Client: The target is DNA primase/polymerase bifunctional N-terminal domain-containing protein.

Target sequence: MDTQSREVNLDWIPASGFQLRKAGVQFDAVRVDDEDGRRLADLLERMTGGDPGPVVIEAYGRRSVYFLVPPGSTAHRPWPRGVIRLNSGPAHVSYIPVPALRGRTWPLSWRFPPVAADRFVHPLLLRNAACALLS

Starting minibinder: MKKKLPVTDEETAKLLEMIKKIFNKSSPIYVEVDGGTVHVVVPDKDPDDDEKIADKLIEKANKLIKEFFELQ

Predicted structure:
């Protein structure tokens, strides 16, 4: 019923609206736009039995879907076309939009909200699902 | 907050355009704007200074976003 984890234990989630968060600190992200991103999120939901980890959806512009993954986890393996890796390195810094858990946050919302500080989308599972769906 | 109606999509779209202006107007660093998401590319020529510039721009954008949703 009521768990030990609360949204206030995650200092990178804003209290209202949305905020831009630096990749490589608490998480990186994988971005897939439009219907491909939505289908990938649905596939991950099925593969994980309903709990794929934190996923943000944007309803405006490119209608992007952001899969939050552990920091550094997108750097070492190839990803299929249609995937944009949002990470940070010596020559670049990426910023990821993160919405609040409640209130007005449009154009961003949580498709799957975070439930714990150290629980992210499984990067190898995500990569395998993306390869299966987008390749 | 004393709003009777939710913030409209048009009002939020104006916020997103203002954020774009912050990056276009004041960015001595390479900035990639892709769709509704901002990607800031910081060259490795002087990483401490370029990263500080990026952090300040993001701080300004985050402050504007926060104020918009709080409607202070």
């Amino acid at each position: 019923m009521d768990t030990q984890s609360r949204e206030v234990n995650l200092d990178w989630i804003p209290a209202s609206g949305f905020q831009l968060r630096k990749a490589g600190v608490q998480f990186d992200a994988v971005r897939v736009d439009d219907e491909d991103g939505r289908r990938l999120a649905d596939l991950l939901e099925r593969m994980t039995g309903g709990d794929p980890g934190p996923v943000v959806i944007e309803a405006y512009g490119r209608r992007s879907v952001y899969f939050l993954v552990p920091p550094g986890s997108t750097a070492h393996r190839p990803w299929p076309r249609g995937v944009i890796r949002l990470n940070s390195g010596p020559a670049h810094v990426s910023y990821i939009p993160v919405p609040a858990l409640r209130g007005r946050t449009w154009p961003l919302s949580w498709r799957f909200p975070p439930v714990a500080a150290d629980r992210f989308v499984h990067p190898l599972l995500l990569r395998n699902a993306a390869c299966a769906l987008l390749s | 907050m004393k709003k009777k109606l939710p913030v409209t999509d048009e009002e939020t779209a104006k916020l997103l355009e203002m954020i774009k202006k912050i990056f276009n107007k004041s960015s001595p660093i390479y900035v990639e704007v892709d769709g509704g998401t901002v990607h800031v590319v910081v060259p490795d020529k002087d990483p401490d200074d370029d990263e500080k510039i990026a952090d300040k721009l993001i701080e300004k954008a985050n402050k504007l976003i926060k104020e918009f949703f709080e409607l202070q």

Consultant: Every structure and outcome here is a computed prediction, not a laboratory measurement.

Client: The first candidate is K3T, at a binder loop residue with no stable target contact. How does it fare?

Consultant: Predicted binding is unchanged. Threonine finds no partner either, so the starting design remains the running best.

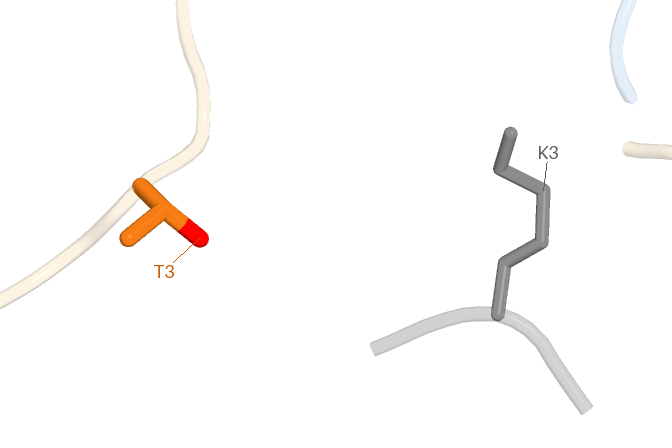
K3T, with the old binder overlaid on the new pose, shows the old side chain in gray and the new in orange, with no target residue (blue elsewhere) near enough to draw. Here and below, any dashes link polar atoms that lie close in one sampled model; the text counts only contacts that most of the models share.

Client: What about T12F/T37V? Binder T12 rests against target W106, and binder T37 hydrogen-bonds to target Y66.

Consultant: It ranks about the same and is set aside. The phenylalanine reaches target F18, Y60, W106 and P107, and the valine meets target Y66 and P97. Binder D34 loses its bonds to target R31, possibly offsetting the added packing.

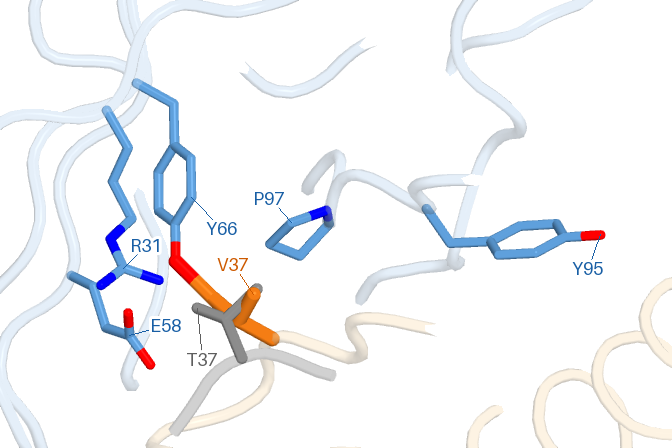
T37V with target R31, E58, Y66, Y95 and P97.

Client: Next is V40W/N62S/I65A. Binder V40 pairs backbones with target V93 and touches Y95; binder N62 hydrogen-bonds to target Q19 and L20; binder I65 touches target F18.

Consultant: Predicted binding is sharply reduced, and no reliable pose emerges. Tryptophan may crowd the paired strands, or the smaller residues may undermine the second helix's contacts, but the effects cannot be separated.

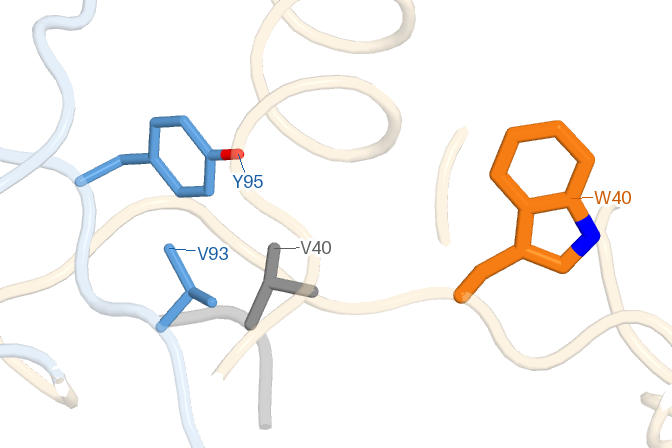
V40W overlaid on the earlier pose, with target V93 and Y95.

Client: And E70D, where the binder's second helix just grazes target S16?

Consultant: The ranking holds steady. Aspartate keeps the charge and the marginal contact. Binder T8 gains contact with target W106, but the starting design stays.

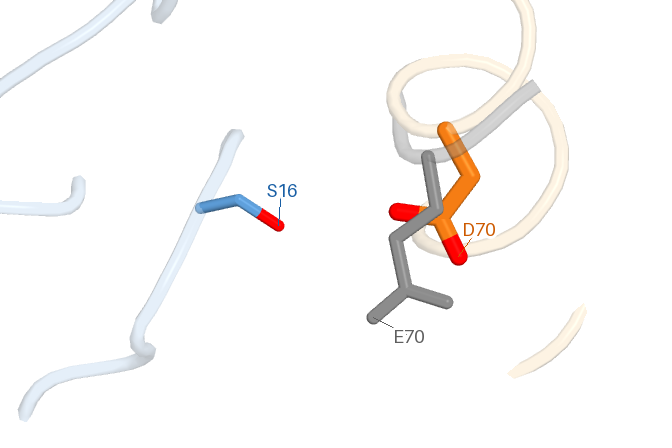
E70D with target S16.

Client: V42F changes a binder loop residue that lies against target V93. What happens?

Consultant: It ranks higher and becomes the running best. Binder F42 contacts target A91, H92 and V93, and forms a backbone hydrogen bond with A91. The larger side chain probably settles the loop against the target, extending the neighboring strand pairing.

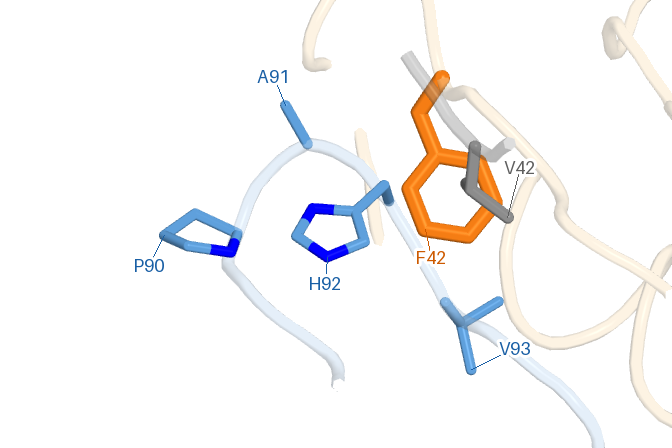
V42F with target P90, A91, H92 and V93.

Client: How about D34E? Binder D34, in the first strand, forms salt bridges with target R31 and R62, plus a backbone hydrogen bond to R31.

Consultant: Predicted binding is unchanged, so D34 stays. The longer glutamate touches both arginines but bridges only to target R62, suggesting that the bonds to R31 are dispensable.

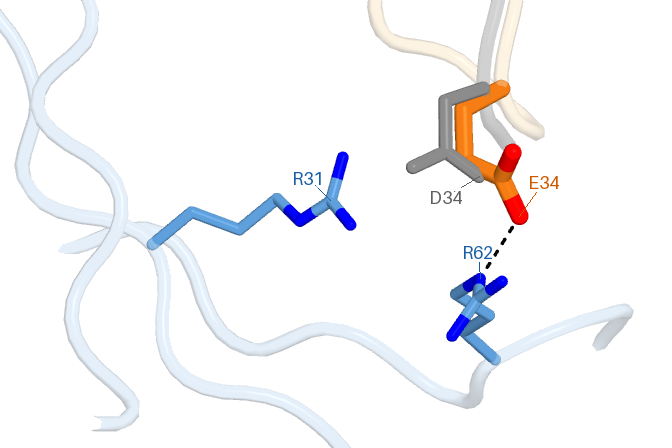
D34E with target R31 and R62.

Client: Then T8S/V40E. Binder T8 brushes target R104, while binder V40 sits against target V93 and Y95, pairing backbones with V93.

Consultant: This candidate ranks far lower and cannot be placed with confidence. A charge in valine's hydrophobic setting is the likelier cause, since burying it means shedding water, although the mutations are not tested separately.

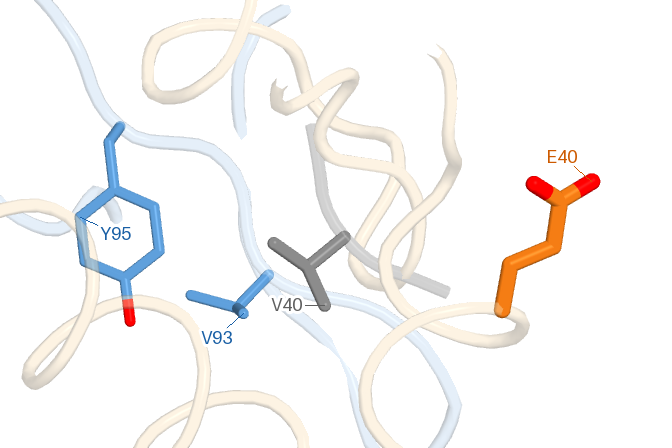
V40E overlaid on the earlier pose, with target V93 and Y95.

Client: What does T37W do? In the running best, this second-strand threonine hydrogen-bonds to target R31 and Y66 and touches L86.

Consultant: It ranks level and is not kept. Tryptophan lies against target Y66 and L86 without the hydrogen bonds, apparently an even trade of polar for nonpolar contact.

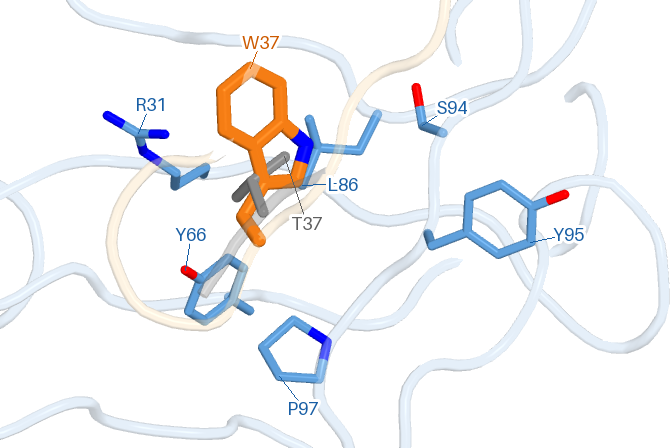
T37W with target R31, Y66, L86, S94, Y95 and P97.

Client: And L16W/T37W? That also changes binder L16, which touches target F18 from the first helix.

Consultant: Predicted binding is again unchanged, and neither is retained. Binder W16 spans target F18 and Y60, while binder W37 meets target Y66 and L86. Nearby contacts come and go, so the added bulk seems merely to rearrange the interface.

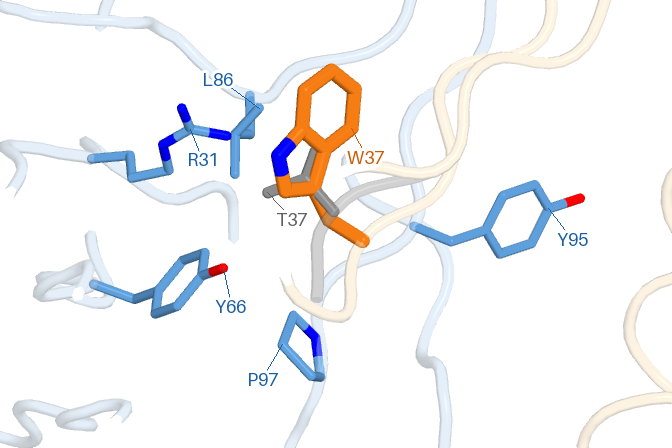
T37W with target R31, Y66, L86, Y95 and P97.

Client: D55Q replaces a second-helix aspartate that has a salt bridge to target K22 and a hydrogen bond to Y95. Where does it rank?

Consultant: About level with the running best, which stays. Glutamine makes no lasting target contact, and binder V38 loses touch with target Y95. The aspartate's bonds may add little net benefit, as is common where water competes for polar groups.

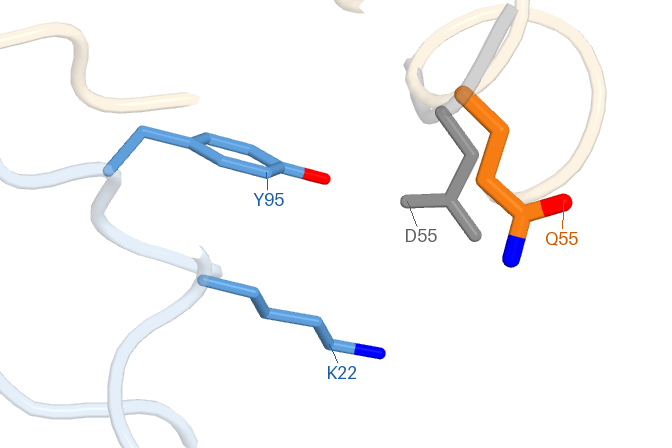
D55Q with target K22 and Y95.

Client: Next is D34S/H39N. Binder D34 bridges target R31 and R62; binder H39 touches target H92 and hydrogen-bonds to S94.

Consultant: The ranking hardly moves, so neither carries forward. Serine hydrogen-bonds to target R31, and asparagine keeps the bond to target S94. Neutral polar groups appear sufficient here, even with both salt bridges gone.

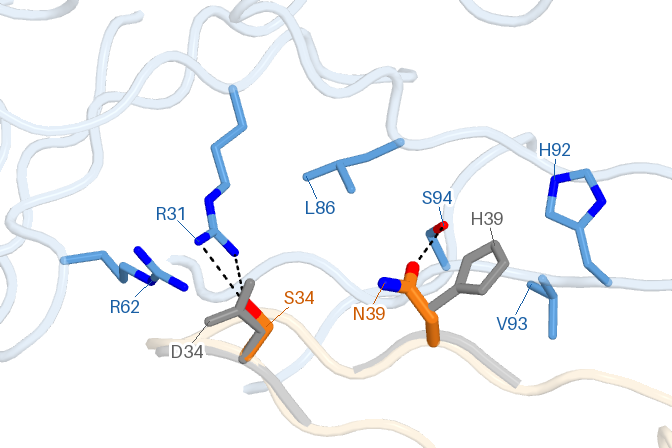
D34S/H39N with target R31, R62, L86, H92, V93 and S94.

Client: What about I58A/F69Y, in the second helix? Binder I58 contacts target L20 and Y95, and binder F69 nestles among target G17, F18, R104 and T105.

Consultant: Predicted binding is improved, and both join F42 in the running best. Tyrosine keeps the ring's contacts and adds a hydrogen bond to the backbone of target W106, while alanine retains only target Y95. Binder D9 and T12 also shift their packing from target W106 to Y60, and binder V7 meets W106. The new hydroxyl is a plausible cause, but neither mutation is isolated.

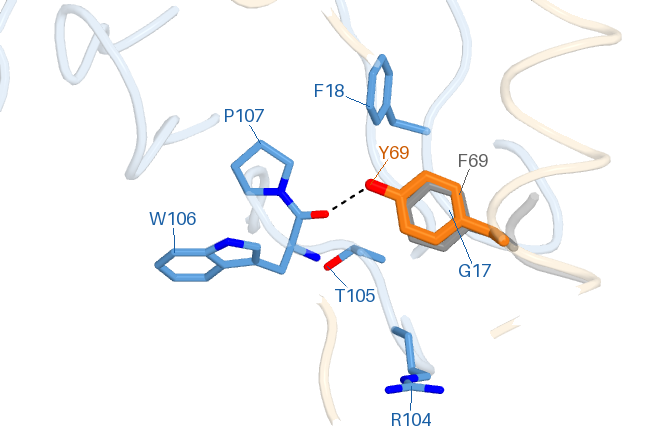
F69Y with target G17, F18, R104, T105, W106 and P107.

Client: And P47H, at a binder loop proline that skims target P90?

Consultant: Predicted binding is unchanged, so proline stays. Histidine rests on target P90 and hydrogen-bonds to its backbone, but this peripheral contact may be too exposed to matter.

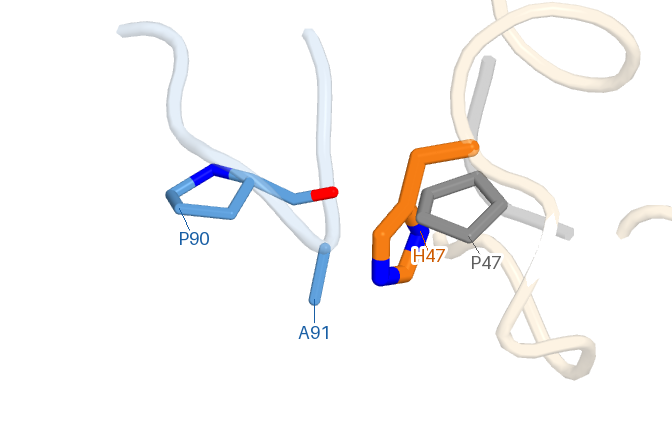
P47H with target P90 and A91.

Client: How does N62F fare? Binder N62 fits against target Q19 and L20 and hydrogen-bonds with both, including the backbone of L20.

Consultant: It ranks far lower, with no dependable pose. This single mutation shows that the position matters in the predictions. Asparagine's amide can satisfy backbone groups on the target strand, whereas a phenyl ring cannot and may also be too large.

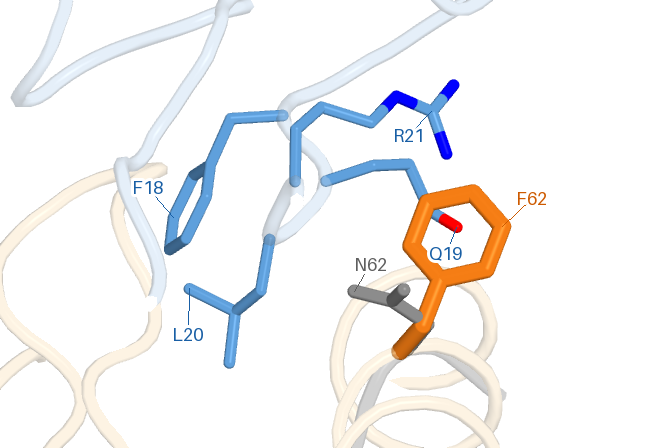
N62F overlaid on the earlier pose, with target F18, Q19, L20 and R21.

Client: Then F23M/D55Y. Binder F23 leans on target L20 from the first helix, and binder D55 engages target K22 and Y95.

Consultant: Predicted binding is greatly reduced, leaving the pose uncertain. Since D55Q is tolerated, losing the charge seems an insufficient explanation. Tyrosine's bulk, the loss of phenylalanine's packing, or both could be responsible.

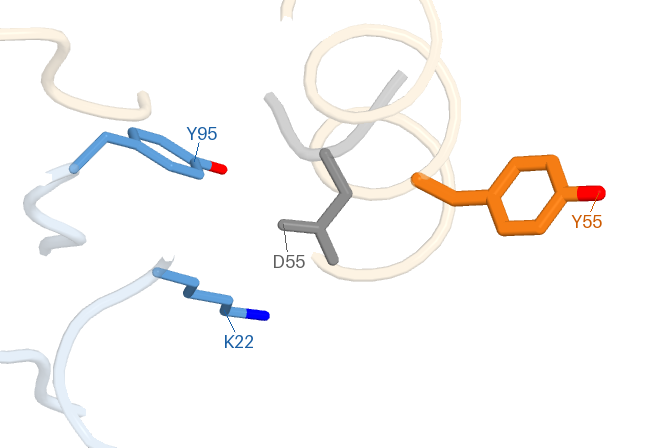
D55Y overlaid on the earlier pose, with target K22 and Y95.

Client: What of V7I/T37A/P47H? Binder V7 touches target W106; binder T37 contacts target R31, Y66 and L86; binder P47 grazes target P90.

Consultant: This ranks higher, and all three enter the running best. Isoleucine reaches target R104 as well as W106, alanine touches target Y66, and histidine only brushes target P90 and A91. Binder D34 also gains packing against target R31. P47H alone is neutral, which points toward the larger isoleucine or the smaller alanine without settling the credit.

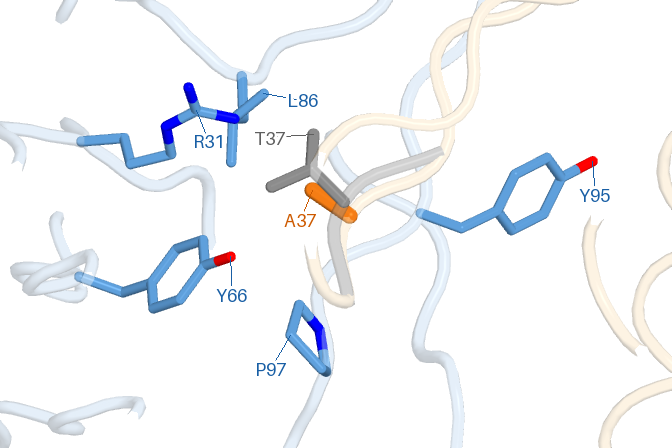
T37A with target R31, Y66, L86, Y95 and P97.

Client: Next is D9A/T12I, in the first helix. Both old residues touch target Y60, and the threonine also contacts target P107 and hydrogen-bonds to W106.

Consultant: Predicted binding is improved, making this the running best. Alanine stays against target Y60, and isoleucine fits against target Y60, W106 and P107. Nonpolar side chains probably suit this patch of rings, though either mutation could drive the gain. The earlier candidate containing T12F ranks level, so hydrophobicity alone may not suffice.

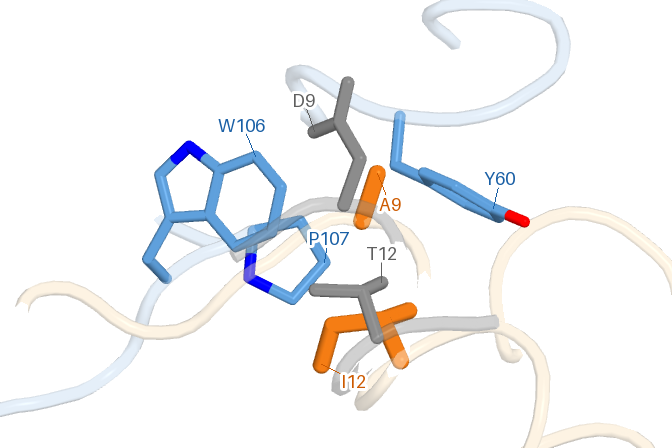
D9A/T12I with target Y60, W106 and P107.

Client: And L5G/D34T? Binder L5 has a backbone hydrogen bond to target R104, and binder D34 still bridges target R31 and R62.

Consultant: It ranks about the same and is not adopted. Glycine preserves the backbone bond, which presumably needs no leucine side chain. Threonine touches target R31 and makes a backbone hydrogen bond to Y66, again suggesting that the charge is optional.

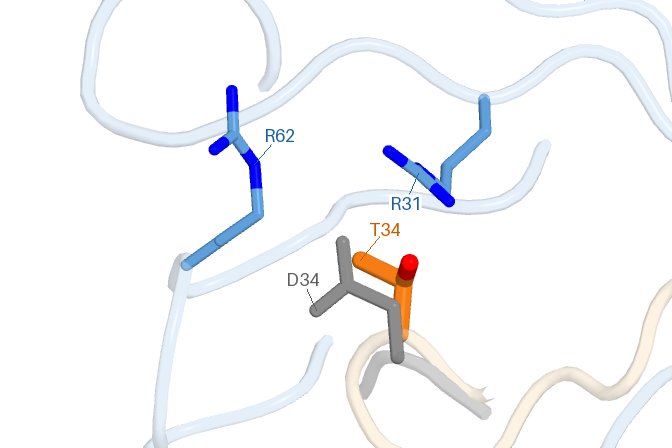
D34T with target R31 and R62.

Client: What happens with K45S/N62V? Binder K45, in a loop, has no consistent target contact, while binder N62 bonds to target Q19 and L20.

Consultant: Predicted binding is steeply reduced. Serine touches target A91, and valine meets target F18 and L20 without asparagine's hydrogen bonds. Binder L5 and I7 lose their target contacts, although binder K66 gains a bond to target F18. Given N62F, the missing amide is the likeliest cause, but K45S cannot be excluded.

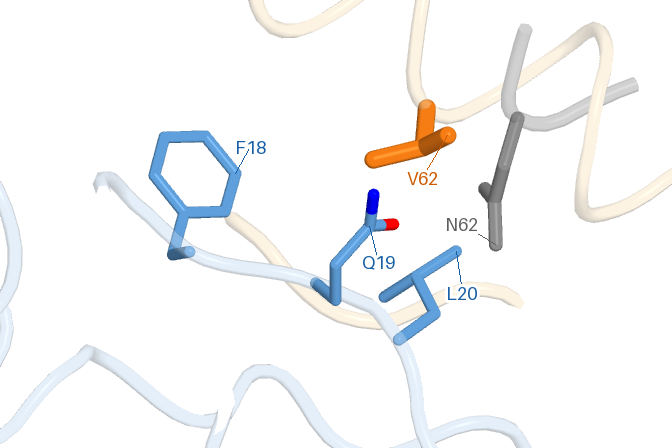
N62V, with the old binder overlaid on the new pose, beside target F18, Q19 and L20.

Client: Which design is best overall?

Consultant: The one carrying V7I/D9A/T12I/T37A/V42F/P47H/I58A/F69Y. It ranks far higher than the start, and its interface is predicted with confidence.

Final sequence: MKKKLPITAEEIAKLLEMIKKIFNKSSPIYVEVDGGAVHVVFPDKDHDDDEKIADKLAEKANKLIKEFYELQ

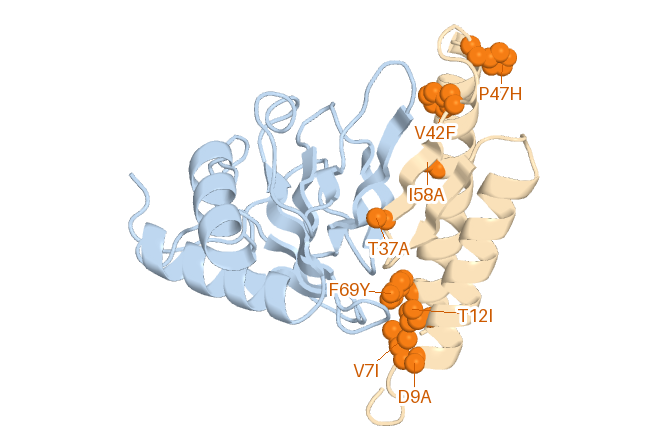
The whole final complex, with the target pale blue, the binder pale orange and side chains that differ from the start as orange spheres.

Client: So what does this target want from a binder?

Consultant: The predictions favor backbone pairing with hydrophobic packing alongside it. Binder V38, V40 and F42 pair with target Y95, V93 and A91, respectively, and phenylalanine at 42 is the one gain traced to a single mutation. They also favor asparagine at binder 62, bonded to target Q19 and L20, since every candidate replacing it ranks far lower.

Around target Y60, W106 and P107, they favor modest nonpolar side chains, as in binder I7, A9 and I12, with a hydrogen-bonding aromatic at binder 69. That evidence comes from combined mutations. Binder positions 34 and 37 accept varied side chains, and the salt bridges from 34 and 55 appear optional.

The changes to avoid are replacing binder N62 and, less certainly, putting charge or great bulk at 40 or combining F23M with D55Y.